User: The target is a HotDog ACOT-type domain-containing protein from Euryarchaeota: MSIMDTSAGMAASKFAHREFVTISVDALKFRKPAYQGDLIRTTAKVVWTSPRTAGLHVTSCRMSRSKWEGEEICSGFFFMVAIDDSMKPISIPQFTPNTEEEKLFWNLAKTARDAMK

The starting antibody Fv has these heavy (HC) and light (LC) chains: VH: QVQLVQSGAEVKETGESLNISCKVSGNSFEIAILSWVRQMPGNGLEWMGRIIVIFDAINYRPSFQGHVTISADKSTSTAYLQWRSLKASDTAMYYCARPPFGGSVSGGGGGYLAIWGQGTMVTVSS VL: EIVMTQSPLTLPVTPGAPASISCRSSQSLLHILLNNLLDWYLQKPGQSPQLLIYLASNRASGVPDRFSGSGSGTDFTLKISRVEAEDVGVYYCMQSISGTDFGQGTRLEIK

Predicted starting complex, target first:
Amino acid sequence: MSIMDTSAGMAASKFAHREFVTISVDALKFRKPAYQGDLIRTTAKVVWTSPRTAGLHVTSCRMSRSKWEGEEICSGFFFMVAIDDSMKPISIPQFTPNTEEEKLFWNLAKTARDAMK
Amino acid sequence: QVQLVQSGAEVKETGESLNISCKVSGNSFEIAILSWVRQMPGNGLEWMGRIIVIFDAINYRPSFQGHVTISADKSTSTAYLQWRSLKASDTAMYYCARPPFGGSVSGGGGGYLAIWGQGTMVTVSS
Amino acid sequence: EIVMTQSPLTLPVTPGAPASISCRSSQSLLHILLNNLLDWYLQKPGQSPQLLIYLASNRASGVPDRFSGSGSGTDFTLKISRVEAEDVGVYYCMQSISGTDFGQGTRLEIK
């Protein structure tokens, strides 16, 4: 969570040049267990936006030192809000999905966000 | 500094409605995640539900689903816990509480409750 | 719903002595990124609860360093290295990995 949250925040800030706070984490999928001592690579990517919020798909992979391979152990969506110095939500650049993969992830994030109600 | 200020103590009868409030100071209401916690006399803490204000997303502990309503009013920076018909077993102290927020949040996504209101005592007599 | 079991339920302590409170969960609280979603709260007499420890081992702002948290998975411990009179109250653990559940509380008393 801490590593995934930090990765999401950095990716959102790189995308929008804003400070972000995490509002919710949803649709986490556990593929395989992770154990103490594992090498974990976490990646985060903006896949969905609304006027003041970003949805990021975050993936964590277990890396094998002997095989040089990553194995996905979990993924999920982080929903974050851009804020100003007074902690007020502010507008962000909008992400436009162009490829079929981007459209798929946009819809998955939107479904996860809409299911919160 | 964020503060949660709750409405005053209530003395009610069974069957009456009630609305208690939790006002969030400062400018952080829209990004707040607000939980309600019940403490019955002589008992421990019990989480009732929460609202994610910016999404208007509300989740209840199943035992409270349908008995209480959680809501928020952005224009007054106030969250509410409401009963349509009080029971004697609703006699308790009620707290609102929330996680902290700030920047690229260290300590992220957990549901830990860093900020607490002062509590609202609700007494329901027959 | 995750059952959170604290022990002891009542803990009398001599001032200046160490104290230890156990919290056990019916399911693992270890999240996918190796965070344990377990927090500790203190409710002093007549006051609202206050956060002491978040994510099993992190002290909240303003909490003295005599408080420490440890554990992983299903077994967690809160330690007070040297109990002071101001530490009297009820201690609660809380999980937030699946819904939210509090332990039943441990009353710390000065004897």
């Amino acid at each position: 969570m801490s590593i995934m949250d930090t990765s999401a925040g950095m990716a959102a800030s790189k995308f929008a040049h804003r400070e972000f706070v995490t509002i919710s984490v949803d649709a986490l999928k556990f593929r395989k267990p992770a154990y103490q001592g594992d090498l974990i690579r976490t990646t985060a990517k903006v896949v969905w936006t609304s006027p003041r919020t970003a949805g990021l798909h975050v993936t964590s992979c277990r890396m094998s030192r002997s095989k040089w391979e990553g194995e996905e152990i979990c993924s999920g969506f982080f929903f974050m809000v851009a804020i100003d110095d007074s902690m007020k939500p502010i507008s962000i650049p909008q992400f436009t999905p162009n490829t079929e993969e981007e459209k798929l992830f946009w819809n998955l994030a939107k479904t996860a966000r809409d299911a919160m109600k | 500094q964020v503060q949660l200020v709750q409405s005053g103590a209530e003395v009610k009868e069974t069957g009456e409605s009630l609305n208690i409030s939790c006002k969030v100071s400062g400018n952080s209401f829209e990004i707040a995640i607000l939980s309600w916690v019940r403490q019955m006399p002589g008992n421990g803490l019990e989480w009732m539900g929460r609202i994610i204000v910016i999404f208007d997303a509300i989740n209840y502990r199943p035992s409270f689903q349908g008995h209480v309503t959680i809501s928020a009013d952005k224009s007054t920076s106030t969250a509410y816990l409401q009963w349509r018909s009080l029971k004697a077993s609703d006699t308790a102290m009620y707290y609102c509480a929330r996680p902290p927020f700030g920047g690229s949040v260290s300590g992220g996504g957990g549901g830990y409750l860093a900020i607490w209101g002062q509590g609202t005592m609700v007494t329901v007599s027959s | 719903e995750i059952v959170m079991t604290q022990s002891p339920l009542t803990l009398p302590v001599t001032p200046g002595a160490p104290a230890s409170i156990s919290c056990r969960s019916s399911q693992s609280l270890l999240h996918i990124l190796l965070n344990n979603l377990l927090d500790w709260y203190l409710q002093k007499p007549g006051q609202s609860p206050q956060l002491l420890i978040y994510l099993a081992s992190n002290r909240a702002s303003g909490v003295p360093d005599r408080f420490s948290g440890s554990g992983s998975g299903t077994d967690f411990t809160l330690k007070i290295s040297r109990v002071e009179a101001e530490d009297v109250g009820v201690y609660y653990c809380m999980q937030s990995i699946s819904g939210t559940d509090f332990g039943q509380g441990t009353r710390l008393e000065i004897k």

How does it sit?

Advisor: It has no reliable pose on the target. All structures and binding outcomes here are computed, not measured. Residues are numbered sequentially along each chain.

User: Characterise the outcome of HC F55E.

Advisor: Predicted binding is impaired. This CDR-H2 substitution trades an aromatic ring for a negative charge, but neither version docks convincingly, so contacts cannot explain it.

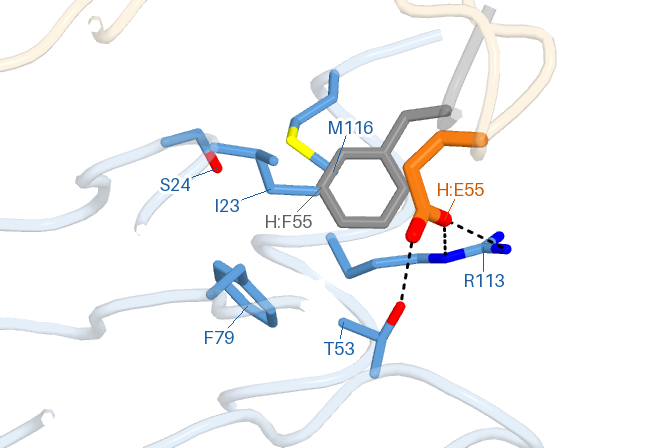
HC F55E near target Ile23, Thr53 and Phe79, with the old side chain gray, the new one orange and target residues blue. In every panel, a dashed line is a polar contact in that particular model; the discussion ignores those that don't recur across predictions.

User: Does HC E30K hurt binding?

Advisor: Yes, predicted binding suffers. It reverses a charge in CDR-H1, again without a trustworthy pose. The starting sequence remains the working design.

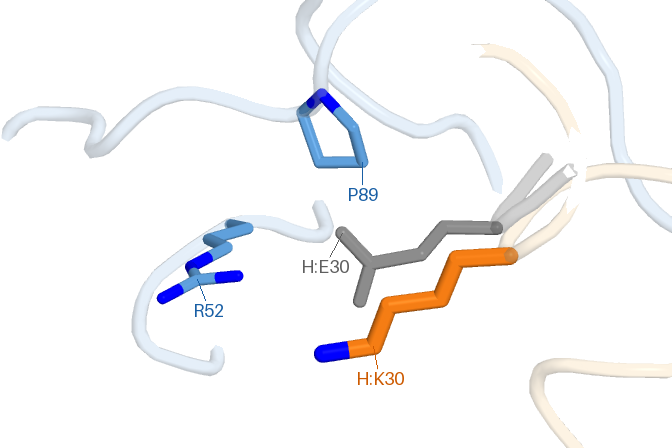
HC E30K with target Arg52 and Pro89.

User: After HC F55W, does binding go down?

Advisor: No, it is predicted to go up, and this becomes the working design. A pose emerges in which HC Trp55 lies against target Ile23, Ser24, Thr53, Phe79, Arg113 and Met116, and hydrogen-bonds to Thr53. The broad indole, with its hydrogen-bond donor, probably suits this largely greasy patch better than phenylalanine or glutamate.

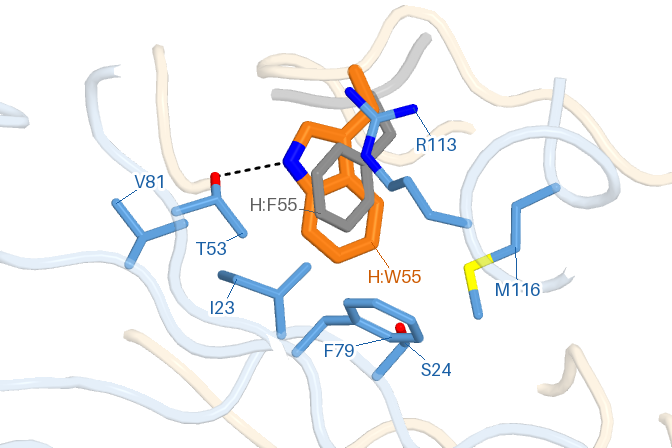
HC F55W with target Ile23, Thr53, Phe79, Arg113 and Met116.

User: What is the outcome of HC I52L?

Advisor: Weaker predicted binding. HC Ile52 in CDR-H2 only grazes target Ile23, yet with leucine the pose becomes uncertain. So light a contact explains little; isoleucine's branching may help shape the loop.

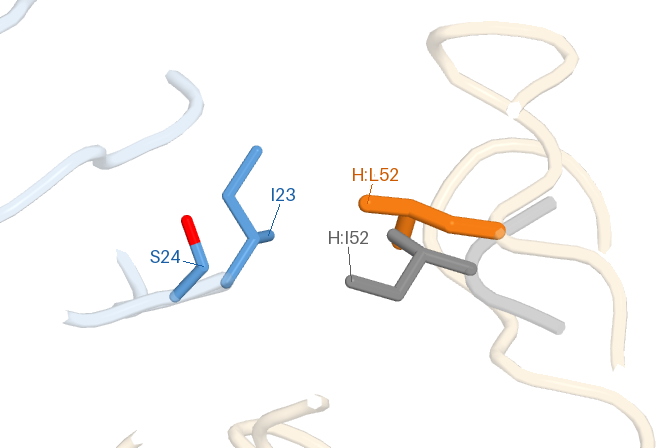
HC I52L with target Ile23 and Ser24.

User: Would HC E30Y cost any binding?

Advisor: Yes, the predicted loss is large. HC Glu30 forms a salt bridge with target Arg52 and rests on Pro89, whereas the tyrosine variant has no dependable pose. A bulky, neutral ring seems ill-suited beside that positive charge.

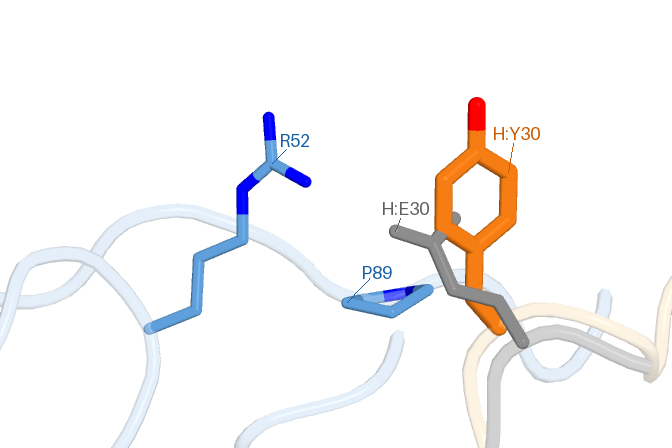
HC E30Y with target Arg52 and Pro89.

User: And does binding drop with HC E30D?

Advisor: No, it stays about level in the prediction, and Glu30 is kept. The shorter aspartate still touches target Pro89 but loses the salt bridge, while LC Leu33 gains a backbone hydrogen bond with target Met1. Given the lysine and tyrosine results, a negative charge may matter more than the bridge itself.

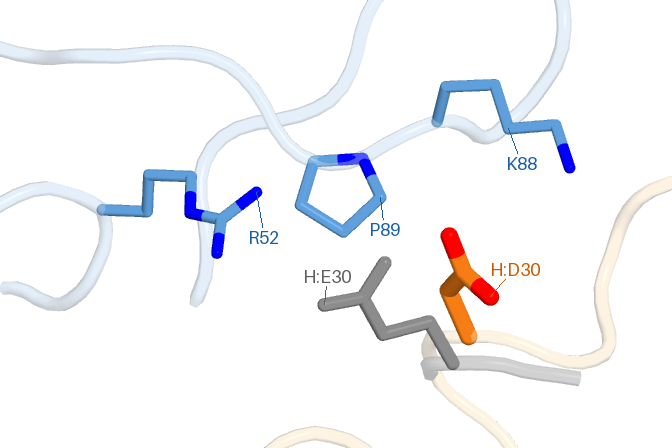
HC E30D with target Arg52, Lys88 and Pro89.

User: Characterise LC N35K.

Advisor: Predicted binding improves greatly, and the working design takes it. Neither asparagine nor lysine at this CDR-L1 position holds a steady target contact. Elsewhere, HC Arg50 gains a hydrogen bond to the backbone of target Met116, and HC Ser104 settles against target Thr22 and Ile23, while HC Trp55 leaves Met116. The benefit looks indirect, and its cause is unclear.

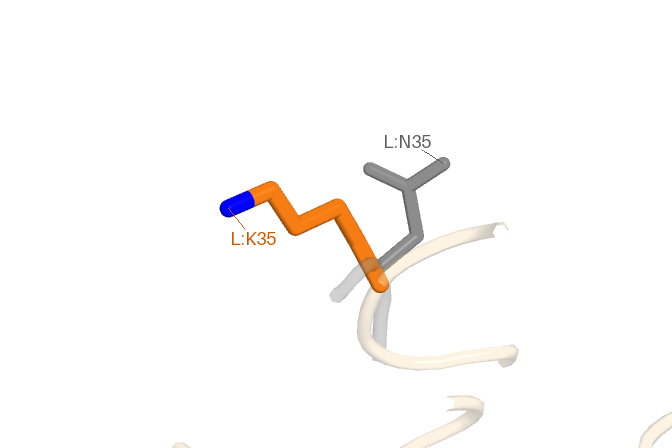
LC N35K, with the old binder laid onto the new pose and no target residue close enough to draw.

User: Does LC L34K do any harm?

Advisor: Yes, predicted binding suffers badly. LC Leu34 packs against target Met1 and Val25; lysine merely brushes target Phe30. Despite some new contacts, LC Leu33 also loses target Val25, HC Phe101 loses target Ile83, and the HC Arg50 hydrogen bond disappears. A charge here probably disrupts the loop's hydrophobic seating.

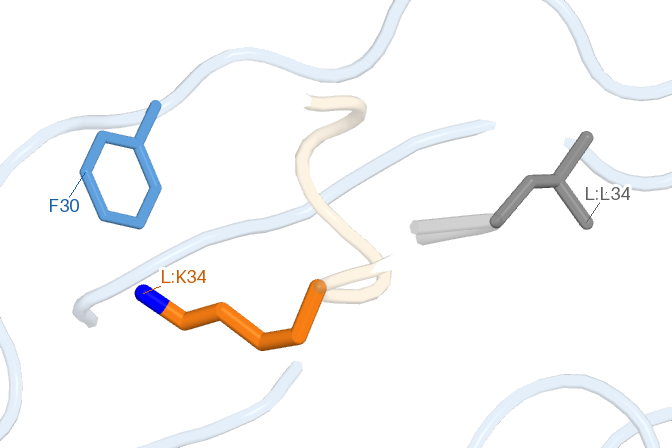
LC L34K with target Phe30, the old binder laid onto the new pose.

User: Does binding fall after HC G102E?

Advisor: No, the prediction is about level, so the working design stands. HC Gly102 in CDR-H3 just skims target Val21 and Thr22, and glutamate finds no lasting partner. HC Asn27 gains a hydrogen bond to the backbone of target Ser86, while LC Leu33 loses target Cys74. This position appears to contribute little.

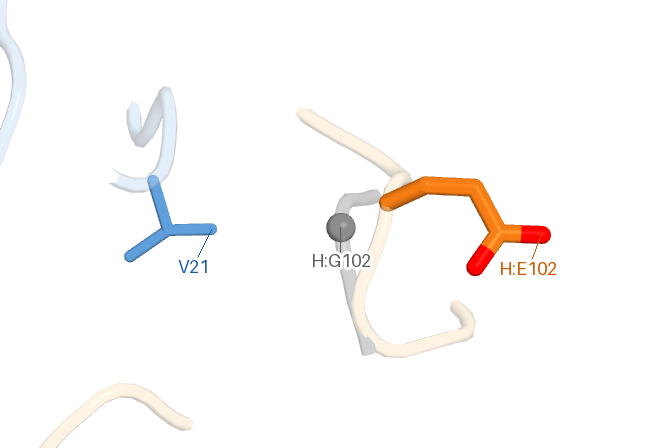
HC G102E with target Val21.

User: What comes of HC S106D?

Advisor: Severely impaired predicted binding. HC Ser106 in CDR-H3 hydrogen-bonds to the backbone of target Val25, on a strand. Aspartate holds no stable contact, and neighbouring HC Val105 loses target Ser24. A carboxylate cannot donate a hydrogen bond as a hydroxyl can, and nearby target Asp26 may repel it.

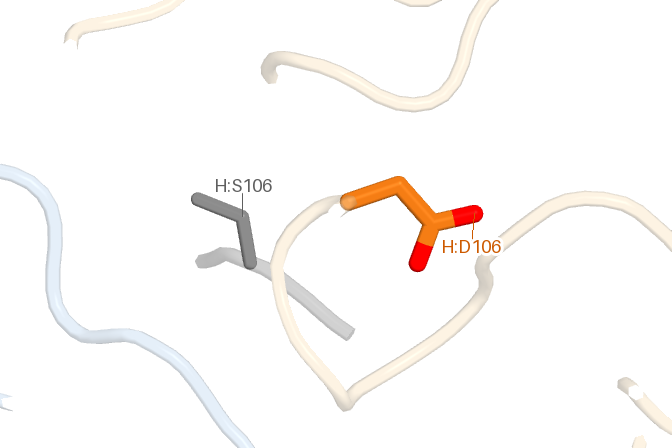
HC S106D, with the old binder laid onto the new pose and no target residue within drawing range.

User: Is LC L33Y damaging?

Advisor: No, it is predicted to be essentially neutral and is not adopted. LC Leu33 in CDR-L1 touches target Met4, Val25, Ala27, Cys74, Ser75 and Gly76. Tyrosine keeps these, adds target Phe78, and hydrogen-bonds to the backbones of target Val58, Ser75 and Gly76. The cost of burying its hydroxyl may offset those gains.

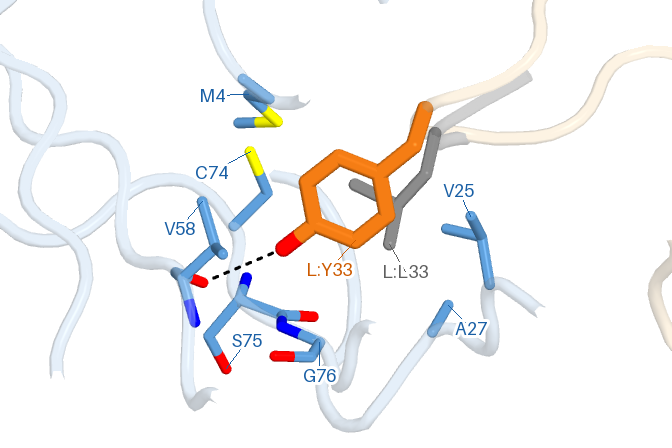
LC L33Y with target Met4, Val25, Val58, Ser75 and Gly76.

User: Does binding decline with LC I32V?

Advisor: No, computed binding stays about level, and isoleucine remains. LC Ile32 lies on target Phe30 and Cys74; valine retains both and adds target Ala27 and Arg31. Either branched hydrophobic side chain seems adequate.

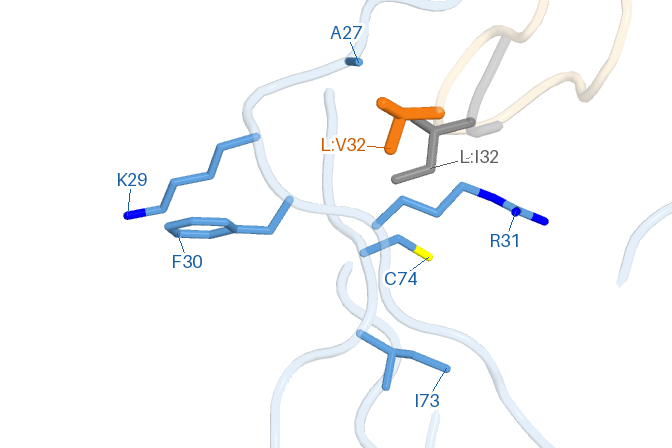
LC I32V with target Ala27, Phe30, Arg31 and Cys74.

User: Characterise LC L33R.

Advisor: Improved predicted binding, so it joins the working design. Arginine gives up most of leucine's contacts but forms a salt bridge with target Asp5, on a helix, and lies along target Val25 and Phe78. HC Gly107 gains a backbone hydrogen bond to target Asp26 and HC Ile33 meets target Ile23, though LC Leu34 loses target Met1 and Val25. Charge pairing plausibly supplies what tyrosine's extra packing does not.

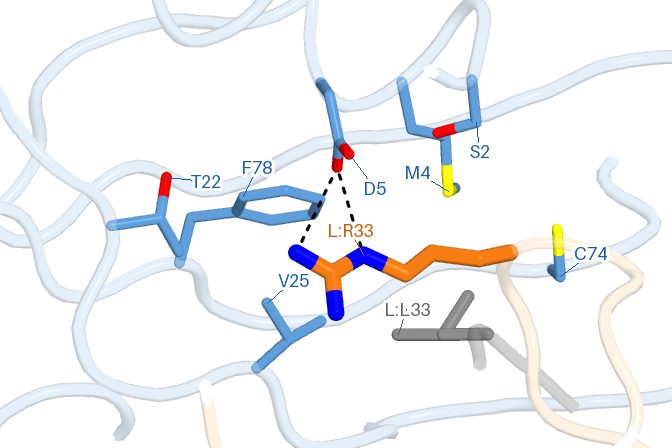
LC L33R with target Asp5, Val25 and Phe78.

User: Does HC I33Y hurt?

Advisor: Yes, predicted binding suffers heavily. HC Ile33 in CDR-H1 rests on target Ile23. Tyrosine keeps that contact and adds a hydrogen bond to its backbone, but HC Ser104 loses target Thr22 and Ile23, and HC Ser28 loses target Met87. The larger ring may crowd CDR-H3 away from the strand.

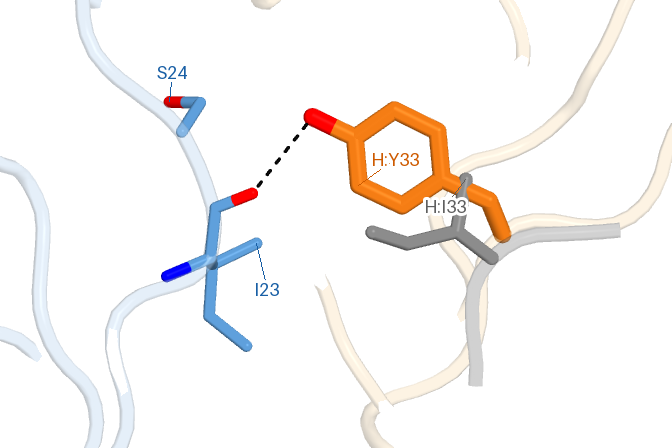
HC I33Y with target Ile23 and Ser24.

User: Which design comes out best?

Advisor: The one carrying HC F55W, LC N35K and LC L33R: VH: QVQLVQSGAEVKETGESLNISCKVSGNSFEIAILSWVRQMPGNGLEWMGRIIVIWDAINYRPSFQGHVTISADKSTSTAYLQWRSLKASDTAMYYCARPPFGGSVSGGGGGYLAIWGQGTMVTVSS VL: EIVMTQSPLTLPVTPGAPASISCRSSQSLLHIRLKNLLDWYLQKPGQSPQLLIYLASNRASGVPDRFSGSGSGTDFTLKISRVEAEDVGVYYCMQSISGTDFGQGTRLEIK

Its predicted binding is far better than at the start, and its modelled interface is confident.

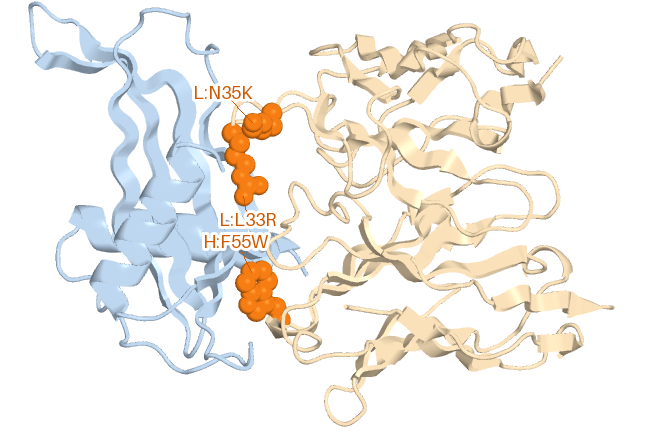
The whole final complex, target pale blue and binder pale orange, with side chains that differ from the start as orange spheres.

User: What does this target want from a binder?

Advisor: The predictions favor close pairing with the target strand from Thr22 to Asp26: HC Val105 makes backbone hydrogen bonds with Ile23 and Val25, supported by a small hydroxyl at HC 106. Beside it, they favor tryptophan at HC 55 for the patch around target Thr53 and Phe79, and isoleucine at HC 33 and 52.

They also favor hydrophobic side chains at LC 32 and 34 against target Phe30, an acid at HC 30 near target Arg52, and arginine at LC 33 facing target Asp5. Lysine at LC 35 appears to help indirectly.

They argue against acids at HC 55 and 106, lysine at HC 30 and LC 34, tyrosine at HC 30 and 33, and leucine at HC 52. An added hydrogen bond is not expected to pay if it displaces neighbouring contacts.